# Mutating a minibinder against a pyridoxamine 5'-phosphate oxidase family protein

The starting design was a 69-residue minibinder set against a pyridoxamine 5'-phosphate oxidase family protein from a Chloroflexota bacterium. All structures and outcomes here come from computation, and no affinity was measured.

Target: MPVYLEPQELDSFLKEGHTVIFTTLDRDGYPHSTPLWYVYLDGHIYTRTMRNSHKARNAARDHKVCCLVETGEHWRDLKAVVIRGRAEEVADQAERERVFAALAEKYAAFRQDQGQLPGRVQQHYSQERVVYRVVPEKKVLSWDNRKVRLRQG

Starting design: DDDDEDADVHITVSELVRWLESQPNPESQALAQELARLGGDAEAAAAVLARQPPLFEDVEDLIRMLRPN

Here is the predicted structure of the unmutated complex.
Amino acid sequence: MPVYLEPQELDSFLKEGHTVIFTTLDRDGYPHSTPLWYVYLDGHIYTRTMRNSHKARNAARDHKVCCLVETGEHWRDLKAVVIRGRAEEVADQAERERVFAALAEKYAAFRQDQGQLPGRVQQHYSQERVVYRVVPEKKVLSWDNRKVRLRQG
Amino acid sequence: DDDDEDADVHITVSELVRWLESQPNPESQALAQELARLGGDAEAAAAVLARQPPLFEDVEDLIRMLRPN
Repeated sequence: MPVYLEPQELDSFLKEGHTVIFTTLDRDGYPHSTPLWYVYLDGHIYTRTMRNSHKARNAARDHKVCCLVETGEHWRDLKAVVIRGRAEEVADQAERERVFAALAEKYAAFRQDQGQLPGRVQQHYSQERVVYRVVPEKKVLSWDNRKVRLRQG
Repeated sequence: DDDDEDADVHITVSELVRWLESQPNPESQALAQELARLGGDAEAAAAVLARQPPLFEDVEDLIRMLRPN
């Protein structure tokens, strides 16, 4: 039995994941990895970040990114998906709004009321966001250790 | 490398604690209590904020704003 996720399993896993490890390339070629909230819509991972962030500046310079979504602490429960591809900026306002709404719905339980932040911090959060759609350019890798067959011995 | 520049906007650990205390959900309130015990140490606070799963959409952005009391 193969250990990779079948398409339906992949779709469910990515829709339910809490965190993507979003990796971009620094100017000197070292990877820069950070956890982000994300949504999985129409076969793509979408992320949002400040346009002037380190990760957004990296992705603007070099669109190659890697997304890792993983779960599990014990080896039998380890499950992961790795997507290597390019981060494309979503310019279409309707698609941007779909992503915003999906993020708000997915993470509603973690919503914070920013109205009690200092005004300067509220102003920071009013700044422009970039939305990325991650388009795979390599074979999507996945594994589910629950599919590993152990030989009796 | 200019990609490592500090954020223009800052929040102190104490300001962050007060904000998290004001949130209705118990995870934010528990986080506020943990951060309050760190005595305004921004580096220690950043490590706590980075724990998985993050309570924040973009925890790196928050950490870059974080400053000691």

The binder's loop at 52–58 ran past target His18, Trp37 and Phe110, and acidic residues in and just after it paired with target Arg48 and Lys55. Binder helix 1, the residues before it and helix 4 lay against the target's 112–125 stretch. Each design below mutated the running best, initially this one.

## Asp3→Lys and Asp58→Leu

Binder Asp3 formed a salt bridge with target Arg57, while Asp58 paired with target Lys55, hydrogen-bonded to Thr49 and touched Leu36. The design was predicted to bind far worse. Lys3 kept only a backbone bond to Arg57, Leu58 lay against target Tyr125, and the loop lost backbone bonds to target Trp37. Removing acids from beside basic partners probably hurt.

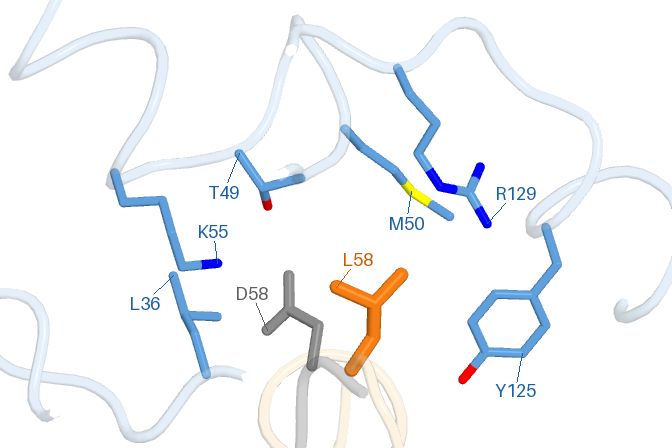
Asp58→Leu near target Thr49, Lys55 and Tyr125, with the old side chain gray, the new one orange and target residues blue. Dashes in these pictures mark polar contacts in a single prediction; only those that persist from model to model count as bonds in the text.

## Asp3→Trp and Trp19→Glu

Binder Asp3 paired with target Arg57; Trp19 rested on target Gln112, Gln116 and Leu117 and hydrogen-bonded to the Asp113 backbone. Predicted binding was much weaker. The binder shifted, with Trp3 against target His54 and Glu19 touching only Leu117. A small, charged side chain probably could not replace the broad ring, although the lost salt bridge may also have counted.

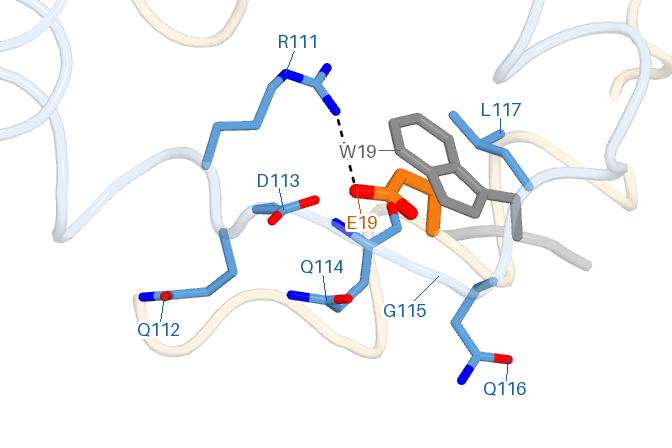
Trp19→Glu beside target Gln112, Asp113, Gln116 and Leu117.

## Pro53→Ile and Glu60→Gln

Binder Pro53 touched target His18, and Glu60 engaged target His32, Thr34 and Lys55. The design was predicted to bind about as well. Both new residues met target Pro35, and Gln60 hydrogen-bonded to Thr34, perhaps offsetting the lost salt bridge. Neither mutation was kept.

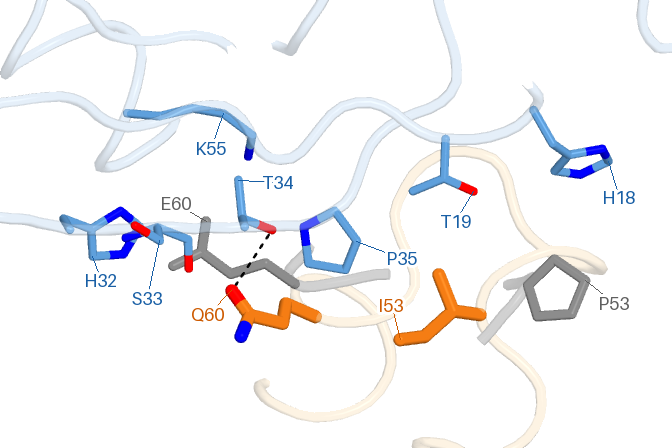
Glu60→Gln and Pro53→Ile near target His18, Thr34, Pro35 and Lys55.

## Val48→Ala and Pro54→Arg

Binder Val48 had no steady target contact. Pro54 touched target Thr19 and made backbone hydrogen bonds to His18 and Trp37. This design was predicted to bind more tightly and became the running best. Arg54 kept those bonds and lay against target His18 and Phe110, while Ala48 stayed off the interface. Arginine's long side chain plausibly suits those rings, but neither mutation was tested alone.

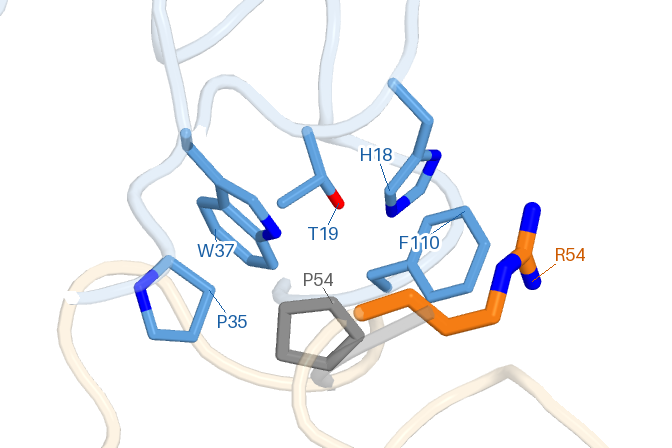
Pro54→Arg among target His18, Thr19, Trp37 and Phe110.

## Gln23→Ile and Leu55→Arg

Binder Gln23 only grazed target residues 111–113, and Leu55 sat against target Phe110. The mutant was predicted to bind far more weakly, and no reliable placement emerged. A charge may be unwelcome where leucine met the ring, though Ile23 could share the blame.

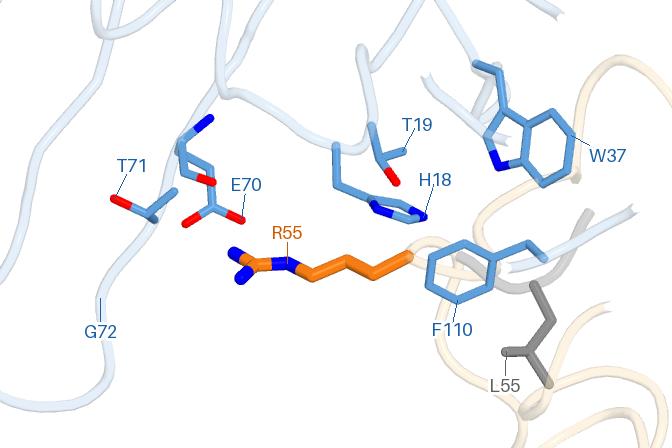
Leu55→Arg, overlaid on the earlier pose, near target Trp37 and Phe110.

## Phe56→Val and Val59→Leu

The backbone of binder Phe56 bonded to target Trp37, and Val59 touched target Pro35. Predicted binding fell sharply, leaving the pose uncertain. Losing the ring may have unsettled the loop, or leucine may have crowded Pro35.

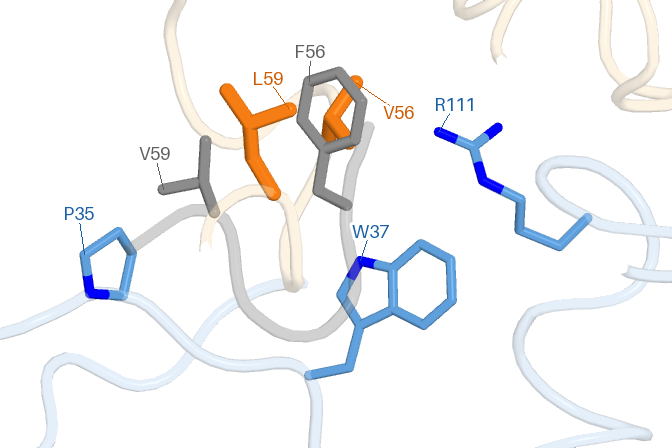
Phe56→Val and Val59→Leu, overlaid on the earlier pose, near target Pro35 and Trp37.

## Glu57→Tyr and Asp58→Ser

Binder Glu57 lay on target Trp37, bonded to it backbone to backbone, and paired with target Arg48. Asp58 engaged target Leu36, Thr49 and Lys55. The design was predicted to bind much worse and could not be placed with confidence. Neither replacement can form a salt bridge, a likely cost against this basic patch.

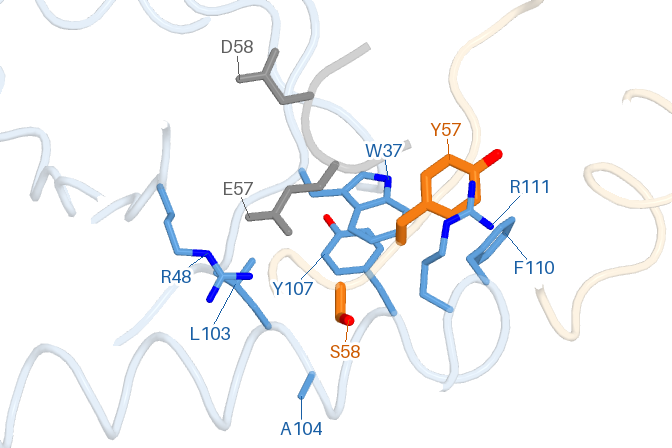
Glu57→Tyr and Asp58→Ser, overlaid on the earlier pose, near target Trp37 and Arg48.

## Ser28→Ile and Leu55→Val

Binder Ser28 made no lasting target contact, while Leu55 touched target Phe110. The pair was predicted to bind better and was carried into the running best. Ile28 reached target Gln112, the Val55 backbone bonded to that same residue, and binder Glu27 now met Phe110. Helix 2 had joined the interface, which may explain the gain.

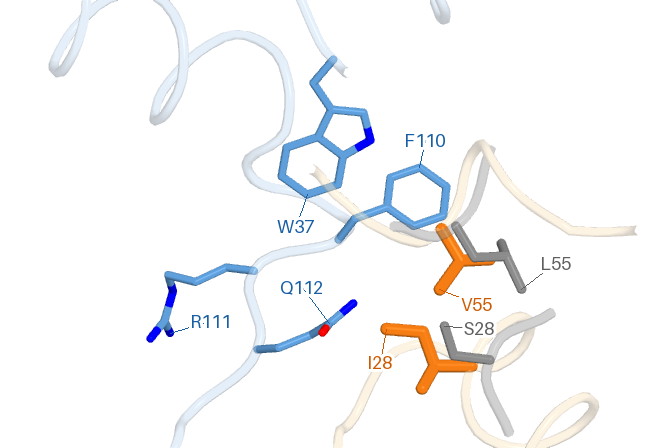
Leu55→Val and Ser28→Ile beside target Phe110 and Gln112.

## Pro53→Ala and Val55→Leu

Binder Pro53 now touched target Pro35, and the Val55 backbone bonded to target Gln112. Predicted binding was essentially unchanged, and the running best stood. Ala53 still met Pro35, while Leu55 regained target Phe110 as binder Glu27 lost it. This hints that Ile28 mattered more than Val55 in the preceding gain.

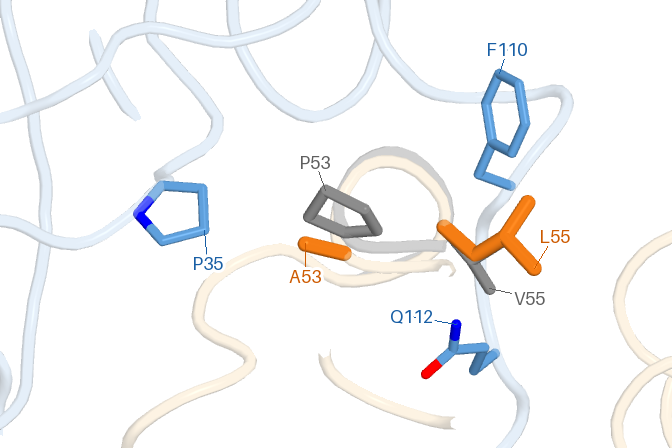
Val55→Leu and Pro53→Ala near target Pro35, Phe110 and Gln112.

## Ile11→Leu and Trp19→Tyr

Binder Ile11 touched target Val121, and Trp19 covered target Gln112, Gln116 and Leu117. The design was predicted to bind similarly and was not kept. Leu11 added target Pro118, while Tyr19 covered much the same surface as tryptophan and hydrogen-bonded to Gln112. Both swaps preserved side-chain character, probably explaining the tolerance.

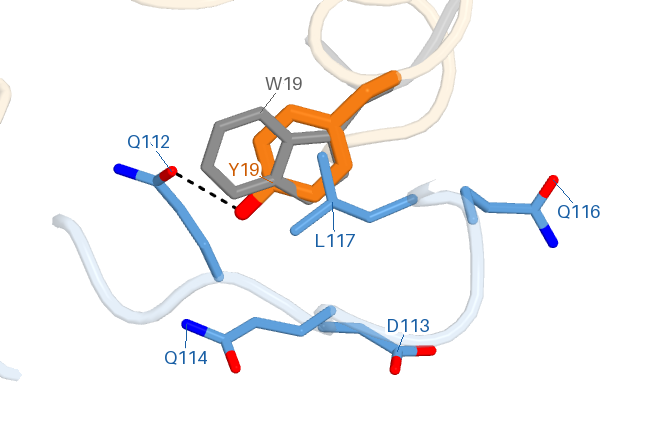
Trp19→Tyr beside target Gln112, Gln114, Gln116 and Leu117.

## Phe56→Met and Glu60→Ile

Binder Phe56 touched target Gln112 and bonded through its backbone to Trp37; Glu60 engaged target His32, Thr34 and Lys55. Binding was predicted to be far weaker, with no dependable pose. Unlike the glutamine tolerated earlier, isoleucine at 60 has no hydrogen-bonding group, which may have compounded the loss of the ring at 56.

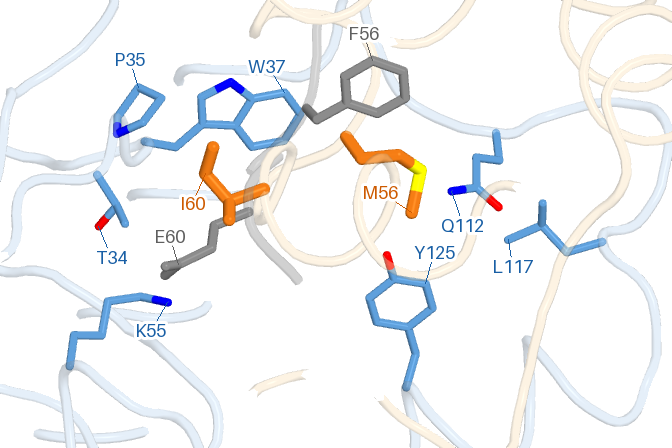
Glu60→Ile and Phe56→Met, overlaid on the earlier pose, near target Thr34, Trp37, Lys55 and Gln112.

## Trp19→Tyr and Val55→Leu

Binder Trp19 lay across target Gln112, Gln116 and Leu117, and the Val55 backbone bonded to Gln112. The prediction hardly moved, so neither mutation was adopted. Tyr19 again hydrogen-bonded to Gln112, and Leu55 again took over target Phe110 from binder Glu27. Both positions seemed to accept close substitutes.

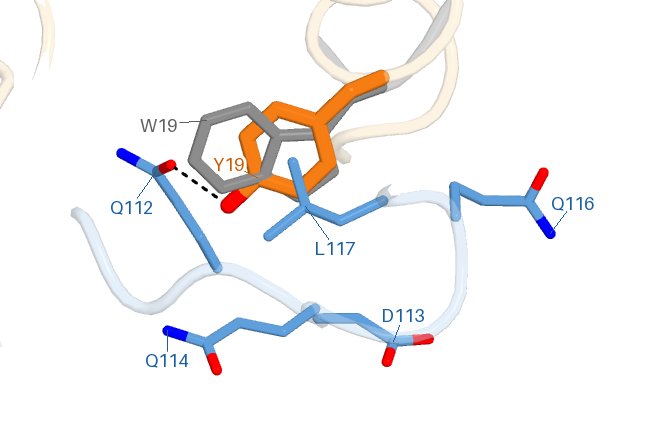
Trp19→Tyr with target Gln112, Asp113, Gln116 and Leu117.

## Arg54→Tyr and Phe56→Met

Binder Arg54 lay against target His18 and Phe110, and Phe56 against target Gln112. The design was predicted to bind worse. Both replacements kept the same partners and backbone bonds, so the contacts do not explain the decline.

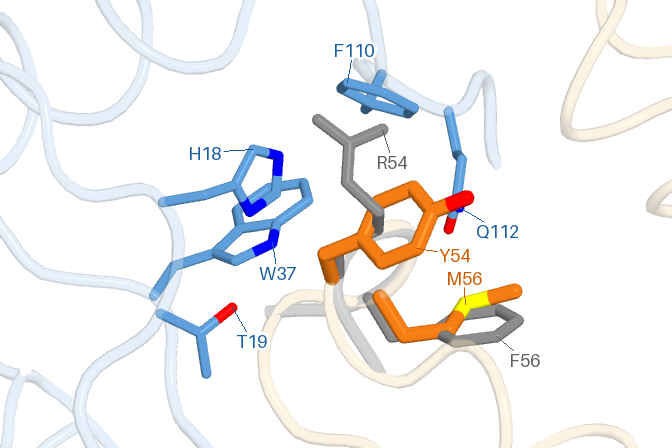
Arg54→Tyr and Phe56→Met near target His18, Trp37, Phe110 and Gln112.

## Glu57→Phe and Asp61→Tyr

Binder Glu57 engaged target Trp37 and Arg48, while Asp61 hydrogen-bonded to target His124. The mutant was predicted to bind much more weakly, and its position was unresolved. Bulky rings probably suited these polar partners poorly, but neither was tested separately.

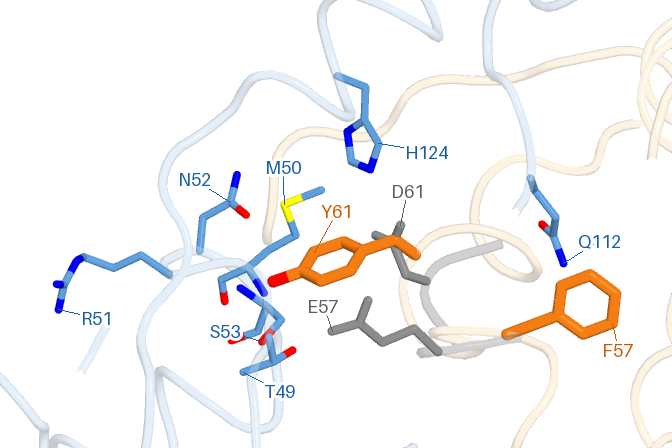
Glu57→Phe and Asp61→Tyr, overlaid on the earlier pose, with target Thr49, Gln112 and His124.

## Glu27→Lys and Ile28→Phe

Binder Glu27 touched target Phe110, and Ile28 touched target Gln112. Predicted binding dropped steeply, and no trustworthy complex was modelled. The reversed charge may have been repelled by this arginine-bearing target loop, or phenylalanine may have been too large.

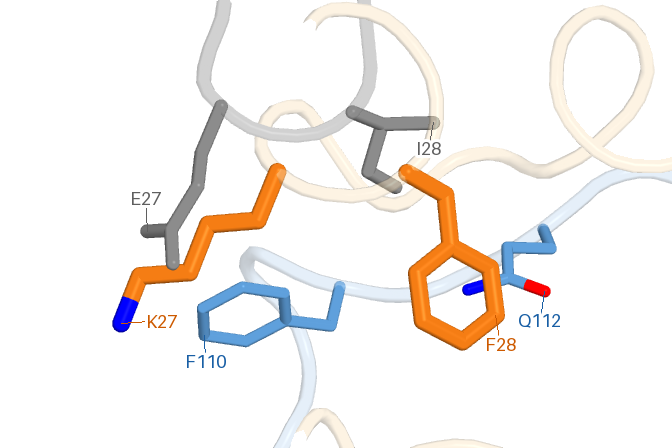
Ile28→Phe and Glu27→Lys, overlaid on the earlier pose, beside target Phe110 and Gln112.

## Glu15→Phe and Asn25→Ser

Binder Glu15 touched target Pro118 and paired with Arg120; Asn25 hydrogen-bonded to the backbone of target Ala109. The design was predicted to bind far worse. Phe15 lay on target Leu117 and Pro118, Ser25 scarcely reached Ala109, and binder Ile11 and Trp19 each lost some packing. The new nonpolar contact apparently could not repay these losses and the missing polar links.

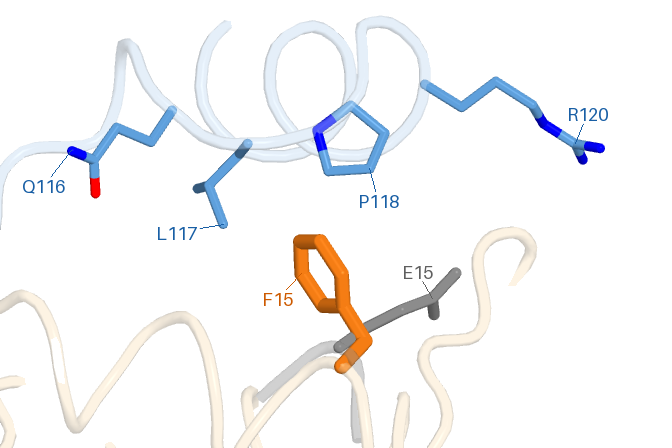
Glu15→Phe near target Leu117, Pro118 and Arg120.

## Arg54→Glu and Met65→Leu

Binder Arg54 touched target His18 and Phe110, and Met65 touched target His124 and Tyr125. Weaker binding was predicted. Leu65 kept both partners, whereas Glu54 kept its backbone bonds but lost Phe110. That makes position 54 the likelier cause, although the earlier Tyr54 design reached Phe110 and still declined.

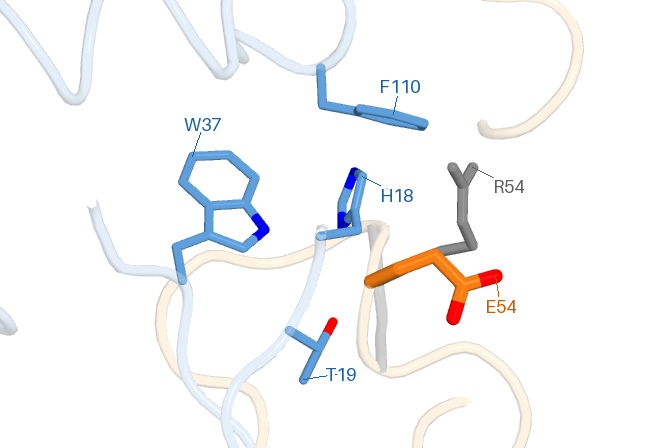
Arg54→Glu among target His18, Trp37 and Phe110.

## Val9→Arg and Asn25→Ile

Binder Val9 nestled against target Arg120, Val121 and His124, and Asn25 bonded to the target Ala109 backbone. The design was predicted to bind more weakly. Arg9 found no steady partner, Ile25 traded the hydrogen bond for packing on target Ala109 and Phe110, and binder Arg67 came close to target Arg120. Lost packing and like-charge repulsion may both have contributed.

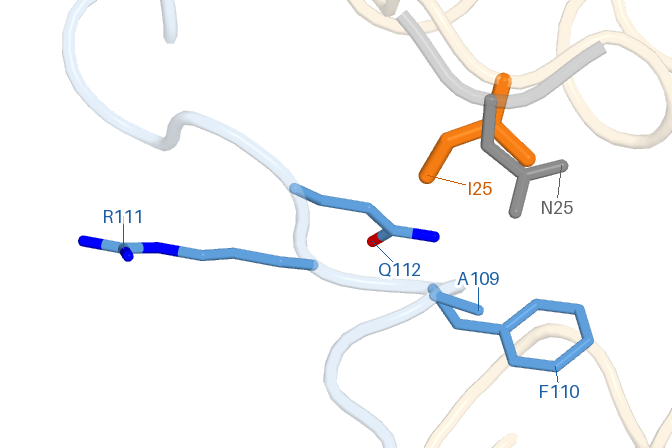
Asn25→Ile beside target Ala109 and Phe110.

## The overall best design

The best design carried Ser28→Ile, Val48→Ala, Pro54→Arg and Leu55→Val. It was predicted to bind better than the start, with a confidently modelled interface.

Final design: DDDDEDADVHITVSELVRWLESQPNPEIQALAQELARLGGDAEAAAAALARQPRVFEDVEDLIRMLRPN

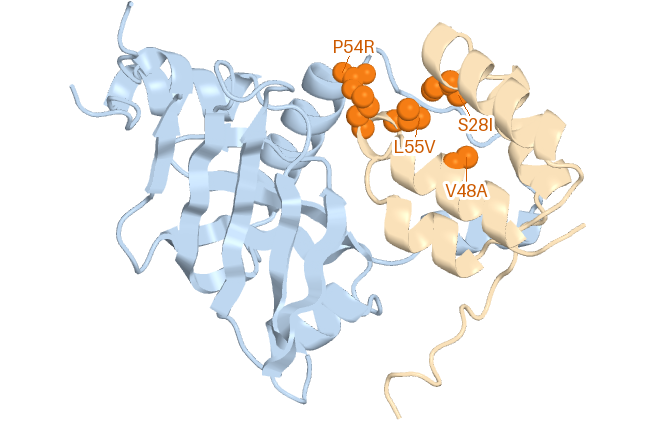
The whole final complex, with the target pale blue, the binder pale orange and side chains that differ from the start as orange spheres.

## What this target wants from a binder

Because mutations came in pairs, preferences at single positions are inferences. The predictions favor a binder loop at 54–58 that bonds through its backbone to target His18, Trp37 and Gln112, with arginine at 54, valine or leucine at 55 and phenylalanine at 56. They favor acids at binder 15, 57 and 58, facing target Arg120, Arg48 and Lys55, and a hydrogen-bonding glutamate or glutamine at 60.

Elsewhere they favor tryptophan or tyrosine at binder 19, isoleucine at 28 against target Gln112, asparagine at 25, and aliphatic residues at 9 and 11 against target Val121. Binder 53 accepted proline, alanine or isoleucine. The predictions argue against stripping the acids that face basic target residues, replacing the aromatic rings at 19 or 56 with nonaromatic side chains, and adding positive charge at 9, 27 or 55.